The target was 3-dehydroquinate dehydratase from Saprospiraceae, and the starting design was a 65-residue minibinder that lay against it with a helix and a strand.

Target sequence: MKKNILIINGPNLNLLGTREPEIYGDVSFGTFLHNLESKIQDYARVTYYQSNSEGGIIDFIQENSSEADGLVINAGAYTHTSVAIRDALANLKIPKVEVHISNVHRRESFRHHSYLSPVCDGIIIGMGLDGYEYAVDFVLSVDPE

Starting design: MEEEDLTIEEVRKIQKKLAKEMIKKYLEAVKEIEDPDAPIEVSREFNLNGKYPFYIIFRKKKKKR

The two are predicted to dock like this:
Amino acid sequence: MKKNILIINGPNLNLLGTREPEIYGDVSFGTFLHNLESKIQDYARVTYYQSNSEGGIIDFIQENSSEADGLVINAGAYTHTSVAIRDALANLKIPKVEVHISNVHRRESFRHHSYLSPVCDGIIIGMGLDGYEYAVDFVLSVDPE
Amino acid sequence: MEEEDLTIEEVRKIQKKLAKEMIKKYLEAVKEIEDPDAPIEVSREFNLNGKYPFYIIFRKKKKKR
Repeated sequence: MKKNILIINGPNLNLLGTREPEIYGDVSFGTFLHNLESKIQDYARVTYYQSNSEGGIIDFIQENSSEADGLVINAGAYTHTSVAIRDALANLKIPKVEVHISNVHRRESFRHHSYLSPVCDGIIIGMGLDGYEYAVDFVLSVDPE
Repeated sequence: MEEEDLTIEEVRKIQKKLAKEMIKKYLEAVKEIEDPDAPIEVSREFNLNGKYPFYIIFRKKKKKR
């Protein structure tokens, strides 16, 4: 029985692989995701969504979470501003992991606080794109509440 | 003990090993807990020569009952 894992990328994360490769690497997220899906295809599938819209992210969570077994989110800038996305995540009983590709604590001070981390079961910062894989490994290993 | 400059490839190998260990540590803690409502947290911060800091937490929050 295959688990369904939601992966959500917030604003500007559709530009990975072309923008600032010294910080984010030169591999597109699509290439990374294809490889990850191959690795887990015997026991899981991924439902992927990227949006620059706060409302779009919330709508996706509401429309898809009842059929999901875990959630991995990199909300981009909304990590640091969005009570609304925090509230959408807080009611979910599936395991949730917040991911950041780079170390946000070495960037601007307004990136040091996360509204999402208090409602997540895991937090992975600064491990590059592989952080998503480790987040998926975690959510696949634990049972929902 | 060497704080030599590690390549990004070497850092990613260390990160992969640590991530697997942290998931295992979390799962062992969940399995061995006597009070199923007690909180659990495993975490690790690692700073390879100040160049590639990373941070990982896995946790189970206290149930309200």

The binder's second strand paired with a target strand, with Y55 and I57 making backbone hydrogen bonds to I125 and I123, while F58 rested on the target's G122, I124 and F138. Alongside, the binder's first helix ran from the target's M127 across Y134, D137 and F138 to S141 and V142. Every residue numbered above 100 here belongs to the target, and the rest to the binder.

All structures and changes in binding came from computation, with nothing measured. Each step was compared with the incumbent, the best design up to that point.

## Step 1: R12S, L27I

With R12S and L27I, predicted affinity was lower. R12 had lain against the target's M127, whereas serine hydrogen-bonded to D130 and, through its backbone, to Y134. I27 only grazed S141, where leucine had packed, and Q15 lost its hydrogen bond to the G126 backbone. The new polar contacts apparently did not make up for these losses, and the starting design was kept.

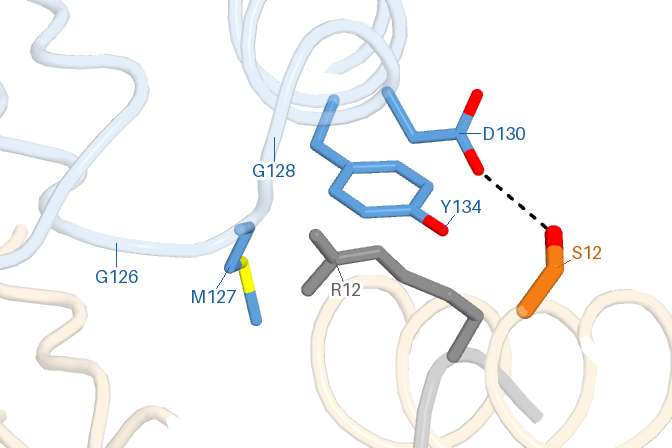
R12S near the target's M127, D130 and Y134, with the old side chain gray, the new one orange and target residues blue. Throughout, dashed lines are the polar contacts of just the one model drawn; the discussion ignores those that don't recur across predictions.

## Step 2: P53R, F58V

P53R with F58V was strongly disfavored by the calculation. The variant could not be placed reliably, so its contacts are unknown. P53 had touched the target's N103, and F58 had covered G122, I124 and F138. Valine is probably too short to span that patch, though the arginine may also have contributed.

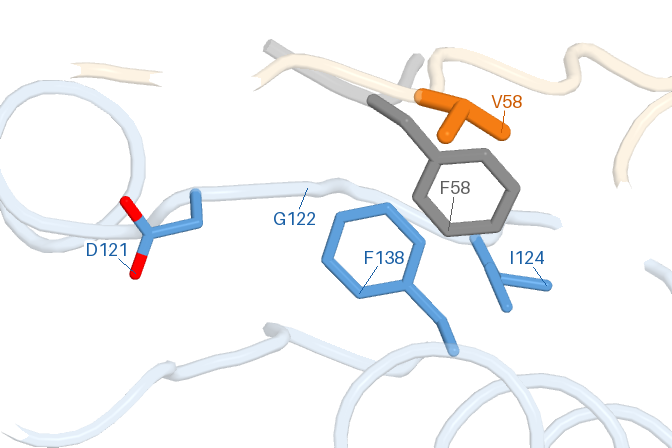
F58V with the target's D121, G122, I124 and F138.

## Step 3: Q15W, Y26E, K51I

Q15W, Y26E and K51I together were far inferior by the score, and no dependable pose emerged. Tryptophan replaced a glutamine that had bonded to the target's G126 backbone and leaned on M127. Glutamate put a charge where Y26 had met the hydrophobic F138 and V142. Either seems a likelier cause than the loss of K51, which had scarcely reached R106.

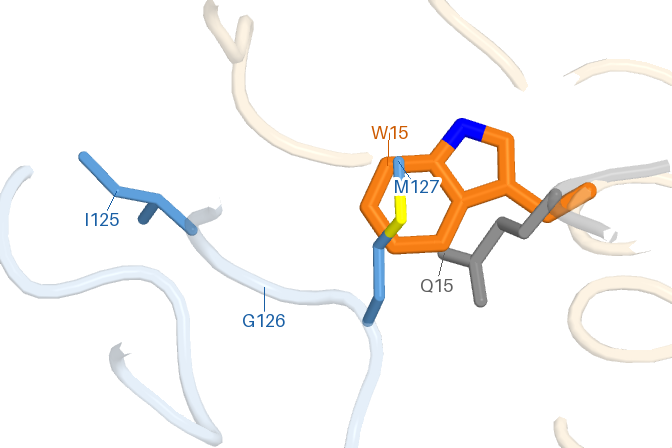
Q15W, laid onto the earlier design's pose, near the target's I125, G126 and M127.

## Step 4: Q15Y, I23F, F58L

The modelled interface deteriorated sharply under Q15Y, I23F and F58L, leaving the binder's position uncertain. I23 and F58 had both packed on the target's F138, so enlarging one and shrinking the other may have spoiled a shared fit. Tyrosine also added bulk beside M127, and the three effects could not be separated.

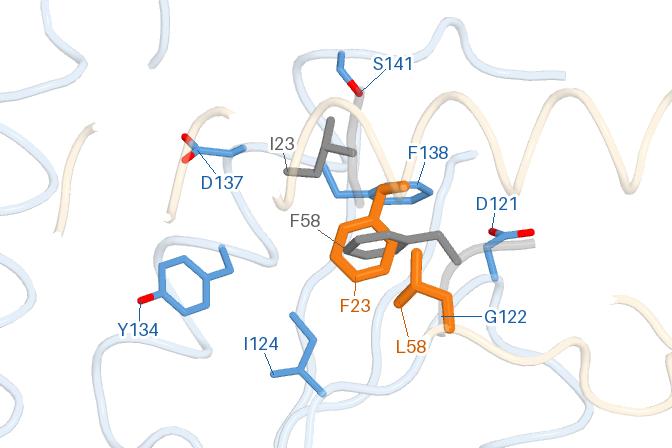
I23F and F58L with target residues including I124, D137 and F138.

## Step 5: Q15H, Y55K

Q15H with Y55K was favored by the calculation. H15 stayed against the target's M127 but gave up the hydrogen bond to G126. K55 kept the backbone pairing with I125, without the tyrosine's packing. Elsewhere, R12 gained a salt bridge to D130, and the backbone of K16 bonded to Y134. A small resettling of the helix may explain the gain, though neither substitution was tested alone. This variant became the incumbent.

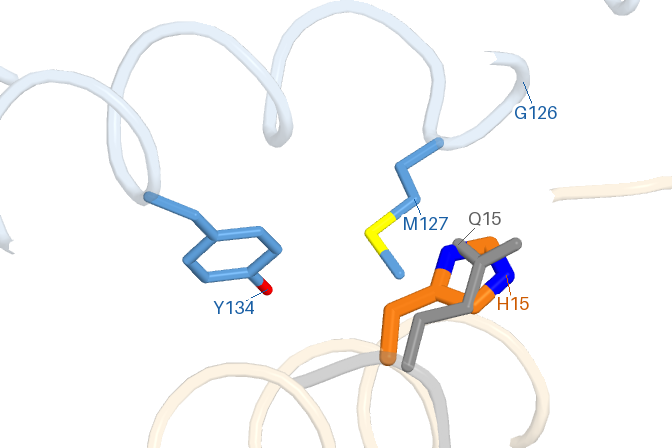
Q15H with the target's G126, M127 and Y134.

## Step 6: L18H, P53T, K64P

Predicted affinity was higher with L18H, P53T and K64P. P53 by now only brushed the target's N103, I125 and G126, whereas threonine hydrogen-bonded to N103, a natural partner for a small hydroxyl side chain. H18 lost leucine's faint touch on M127, and position 64 had no lasting contact in either form. The new bond is a plausible but unproven explanation. All three substitutions were carried forward.

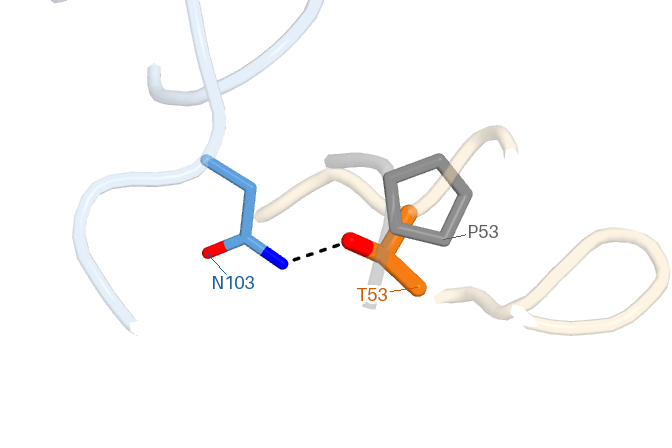
P53T beside the target's N103.

## Step 7: K20H, K25A, E28Q

K20H, K25A and E28Q left the score essentially level. None of the original side chains had held a stable contact with the target, and A25 and Q28 made none either. H20 formed a hydrogen bond to the target's D137, and A19 picked up packing on M127. These additions brought no net benefit, so the incumbent stood.

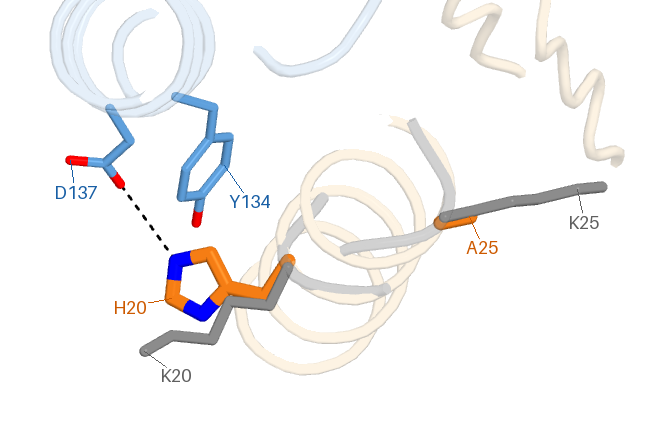
K20H and K25A, shown with the target's Y134 and D137.

## Step 8: E9D, E34P

The calculation was indifferent to E9D and E34P. Neither the helix position nor the loop position engaged the target consistently, before or after, which fits the lack of effect. The substitutions were not retained.

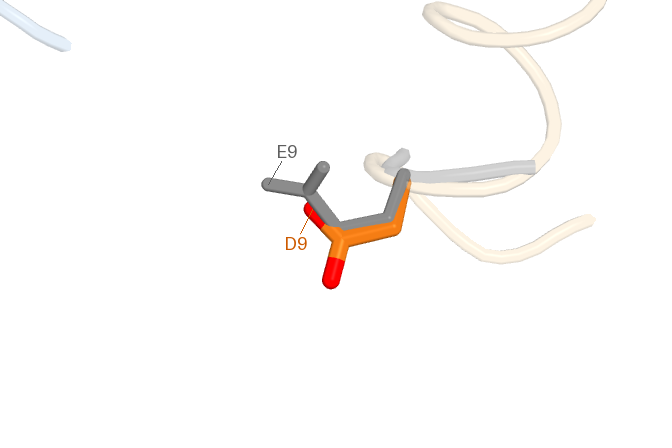
E9D, with no target residue close enough to be drawn.

## Step 9: R12K, L27P

After R12K and L27P, predicted affinity was much lower, and no trustworthy pose was found. R12 had formed the salt bridge to the target's D130; lysine keeps the charge but has less reach and fewer hydrogen-bond donors. Proline replaced the leucine on S141 and, lacking a backbone NH, could have disrupted the helix. The result therefore says little about lysine alone.

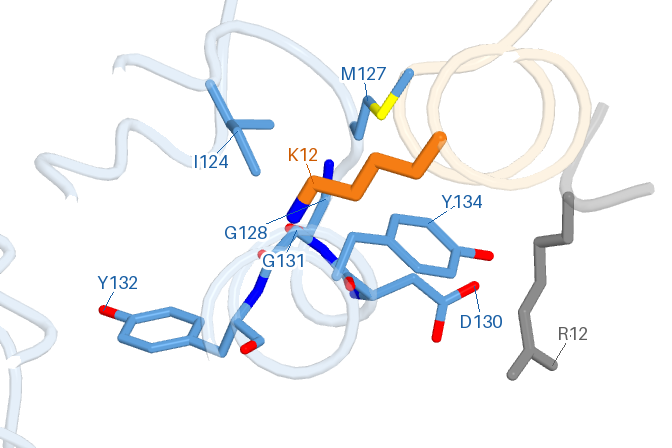
R12K, laid onto the earlier design's pose, with target residues including M127, D130 and Y134.

## Step 10: K13M, K20H

The modelled interface was about as good with K13M and K20H as without them. Position 13 made no persistent contact as lysine or methionine. H20 again bonded to the target's D137, and A19 again met M127, but the incumbent remained in place.

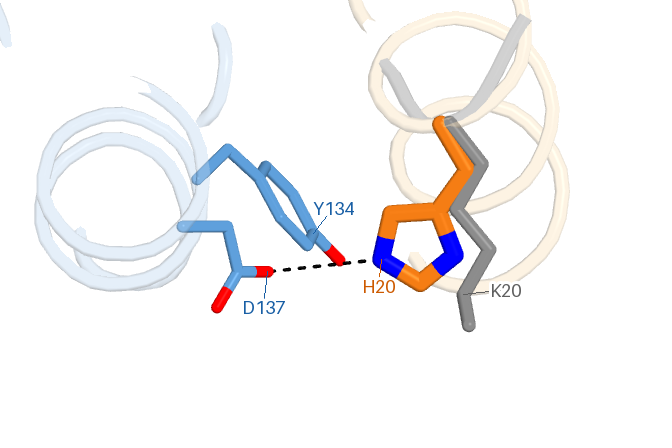
K20H near the target's Y134 and D137.

## Step 11: R12E, I56V, F58Y

The calculation heavily disfavored R12E, I56V and F58Y, and it could not settle on a pose. Glutamate would be expected to repel the target's D130, which arginine had attracted. Valine shortened the side chain lying on M127, and tyrosine brought a hydroxyl to the largely nonpolar patch under F58. Any of these could have hurt.

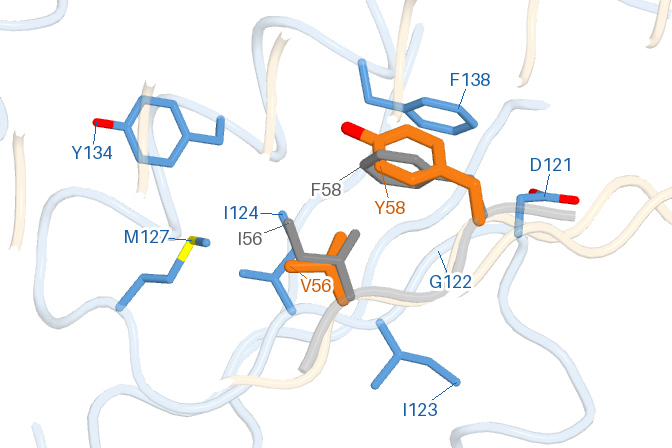
F58Y and I56V, laid onto the earlier design's pose, with target residues including I124, M127 and F138.

## Step 12: R12M, K16D, F58I

By the score, the variant carrying R12M, K16D and F58I was greatly inferior. Its placement was unreliable, so only the old contacts offer clues. Methionine could not preserve the salt bridge to the target's D130, aspartate lacked the long chain that K16 had laid on Y134, and isoleucine removed the flat ring over G122, I124 and F138.

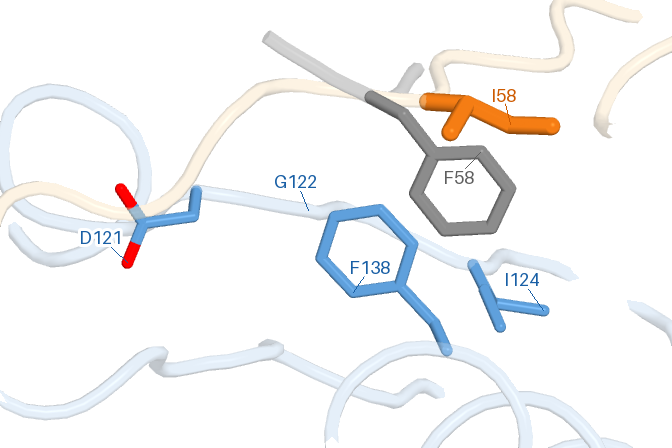
F58I, laid onto the earlier design's pose, with the target's D121, G122, I124 and F138.

## Step 13: L6P, K20H

Predicted affinity barely moved with L6P and K20H, and neither was kept. Loop position 6 held no regular target contact with either side chain. The bond from H20 to the target's D137 reappeared, as did A19's packing on M127. Histidine had now given the same result in three different combinations, suggesting that this bond, perhaps competing with water, was worth little.

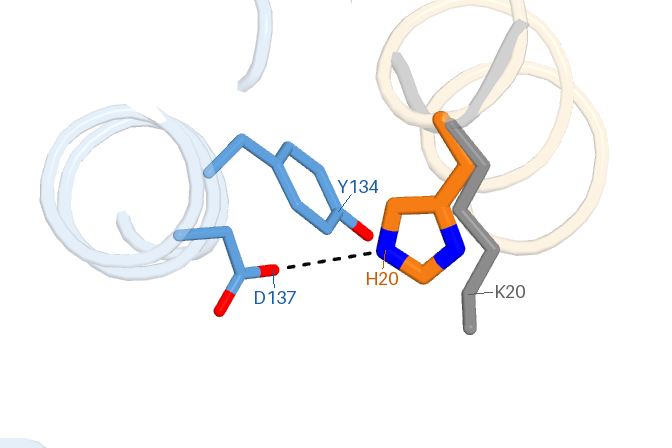
K20H with the target's Y134 and D137.

## Step 14: R12Y, I56L, F58L

R12Y, I56L and F58L made the modelled interface deteriorate severely, with no credible pose to inspect. Tyrosine removed the charge that had paired with the target's D130. The leucines kept the strand hydrophobic but changed the shapes presented to M127 and to the patch around I124, and leucine tends to favor strands less than isoleucine does.

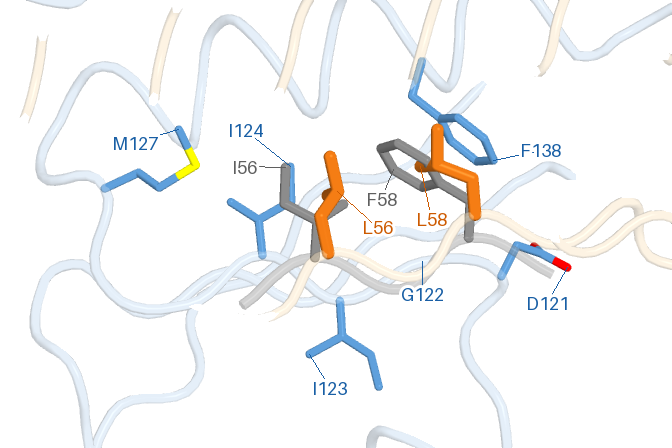
F58L and I56L with target residues including G122, I124, M127 and F138.

## Step 15: A19I, Y26N, K55D

Predicted affinity was far lower for A19I, Y26N and K55D, and the binding geometry was unresolved. A19 had sat against the target's Y134, perhaps leaving no room for isoleucine. Asparagine took away the ring that had covered F138 and V142. Aspartate, a poor strand former, replaced a lysine that in the incumbent both paired with and packed on I125.

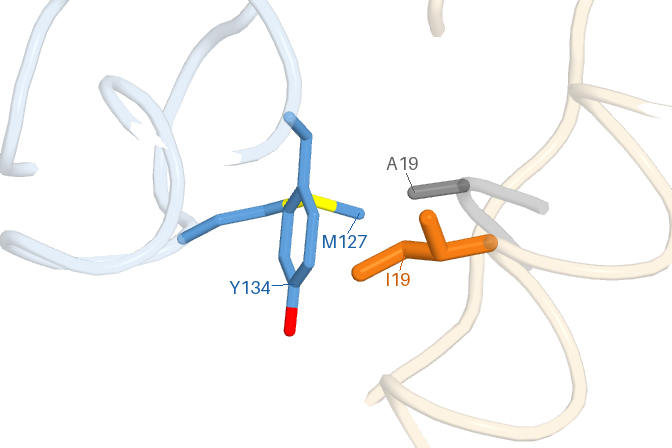
A19I, laid onto the earlier design's pose, near the target's M127 and Y134.

## Step 16: I56F, K61Y

The pair I56F and K61Y proved markedly inferior by the score. F56 reached the target's I124 and Y134 as well as M127, which isoleucine had already touched. Y61 lost both the lysine's hydrogen bond to the P118 backbone and its packing there. That loss may have outweighed the wider contact, or the new ring may itself have crowded the interface.

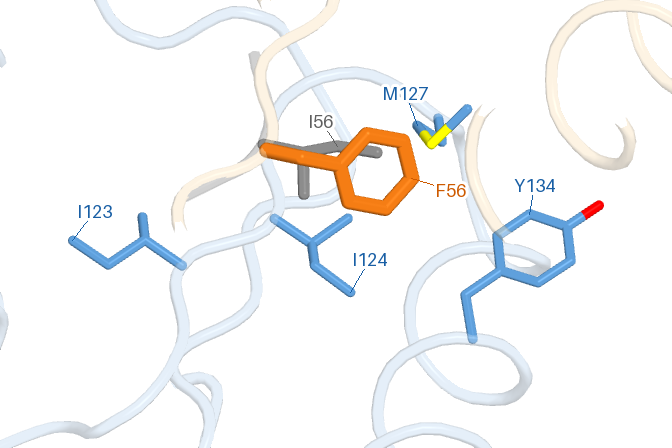
I56F with the target's I123, I124, M127 and Y134.

## Step 17: K16E, K55I, F58I

K16E, K55I and F58I were disfavored by the calculation by a wide margin. E16 still packed on the target's Y134 and made a backbone hydrogen bond to it, while I55 preserved the pairing and packing with I125. I58, however, touched only F138, leaving G122 and I124 uncovered. That was the clearest loss, although removing two positive charges near a surface bearing D130 and D137 may also have mattered.

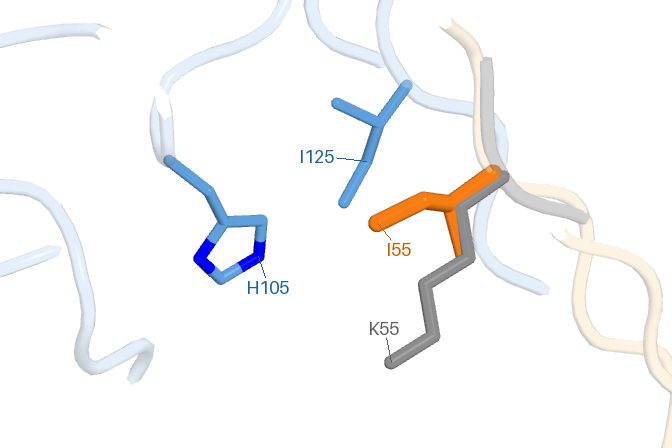
K55I beside the target's H105 and I125.

## What this target wants

The best design overall came from step 6 and carried Q15H, L18H, P53T, Y55K and K64P. Its modelled interface was confidently placed, and it was far superior to the start by the score.

Final design: MEEEDLTIEEVRKIHKKHAKEMIKKYLEAVKEIEDPDAPIEVSREFNLNGKYTFKIIFRKKKKPR

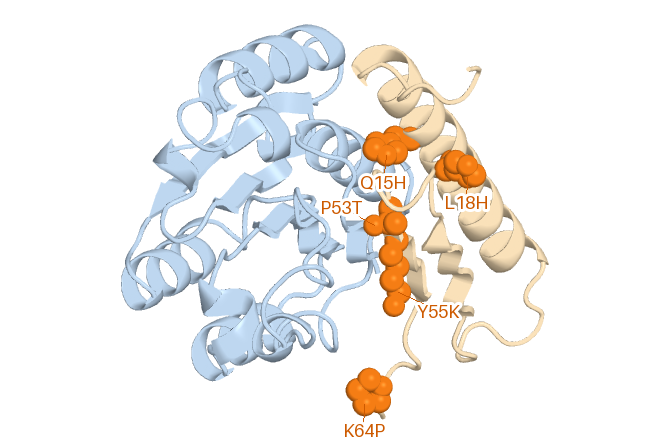
The final complex, with the target pale blue, the binder pale orange and side chains that differ from the start as orange spheres.

The predictions favored a strand paired with the target's I123 and I125 through binder positions 57 and 55. At one end, R59 bonded to the backbones of S117, C120 and D121, and K61 to that of P118. At the other, the preferred design offered N103 a small hydrogen-bonding side chain, T53. Between them, F54 and I56 lay on M127, and F58 spanned G122, I124 and F138. Every variant that replaced F58 fared much worse, though each carried other substitutions too.

On the helix, the calculation favored arginine at 12 opposite the target's D130, histidine at 15 against M127, and K16 and a small A19 against Y134. The hydrophobic I23, Y26 and L27 covered the stretch from D137 to V142.

The disfavored combinations suggest avoiding smaller side chains or tyrosine at 58, any replacement of R12, large aromatics at 15, short polar residues at 26, proline within the helix and loss of K61. Extra contacts alone, such as the bond from position 20 to D137, did not raise predicted affinity.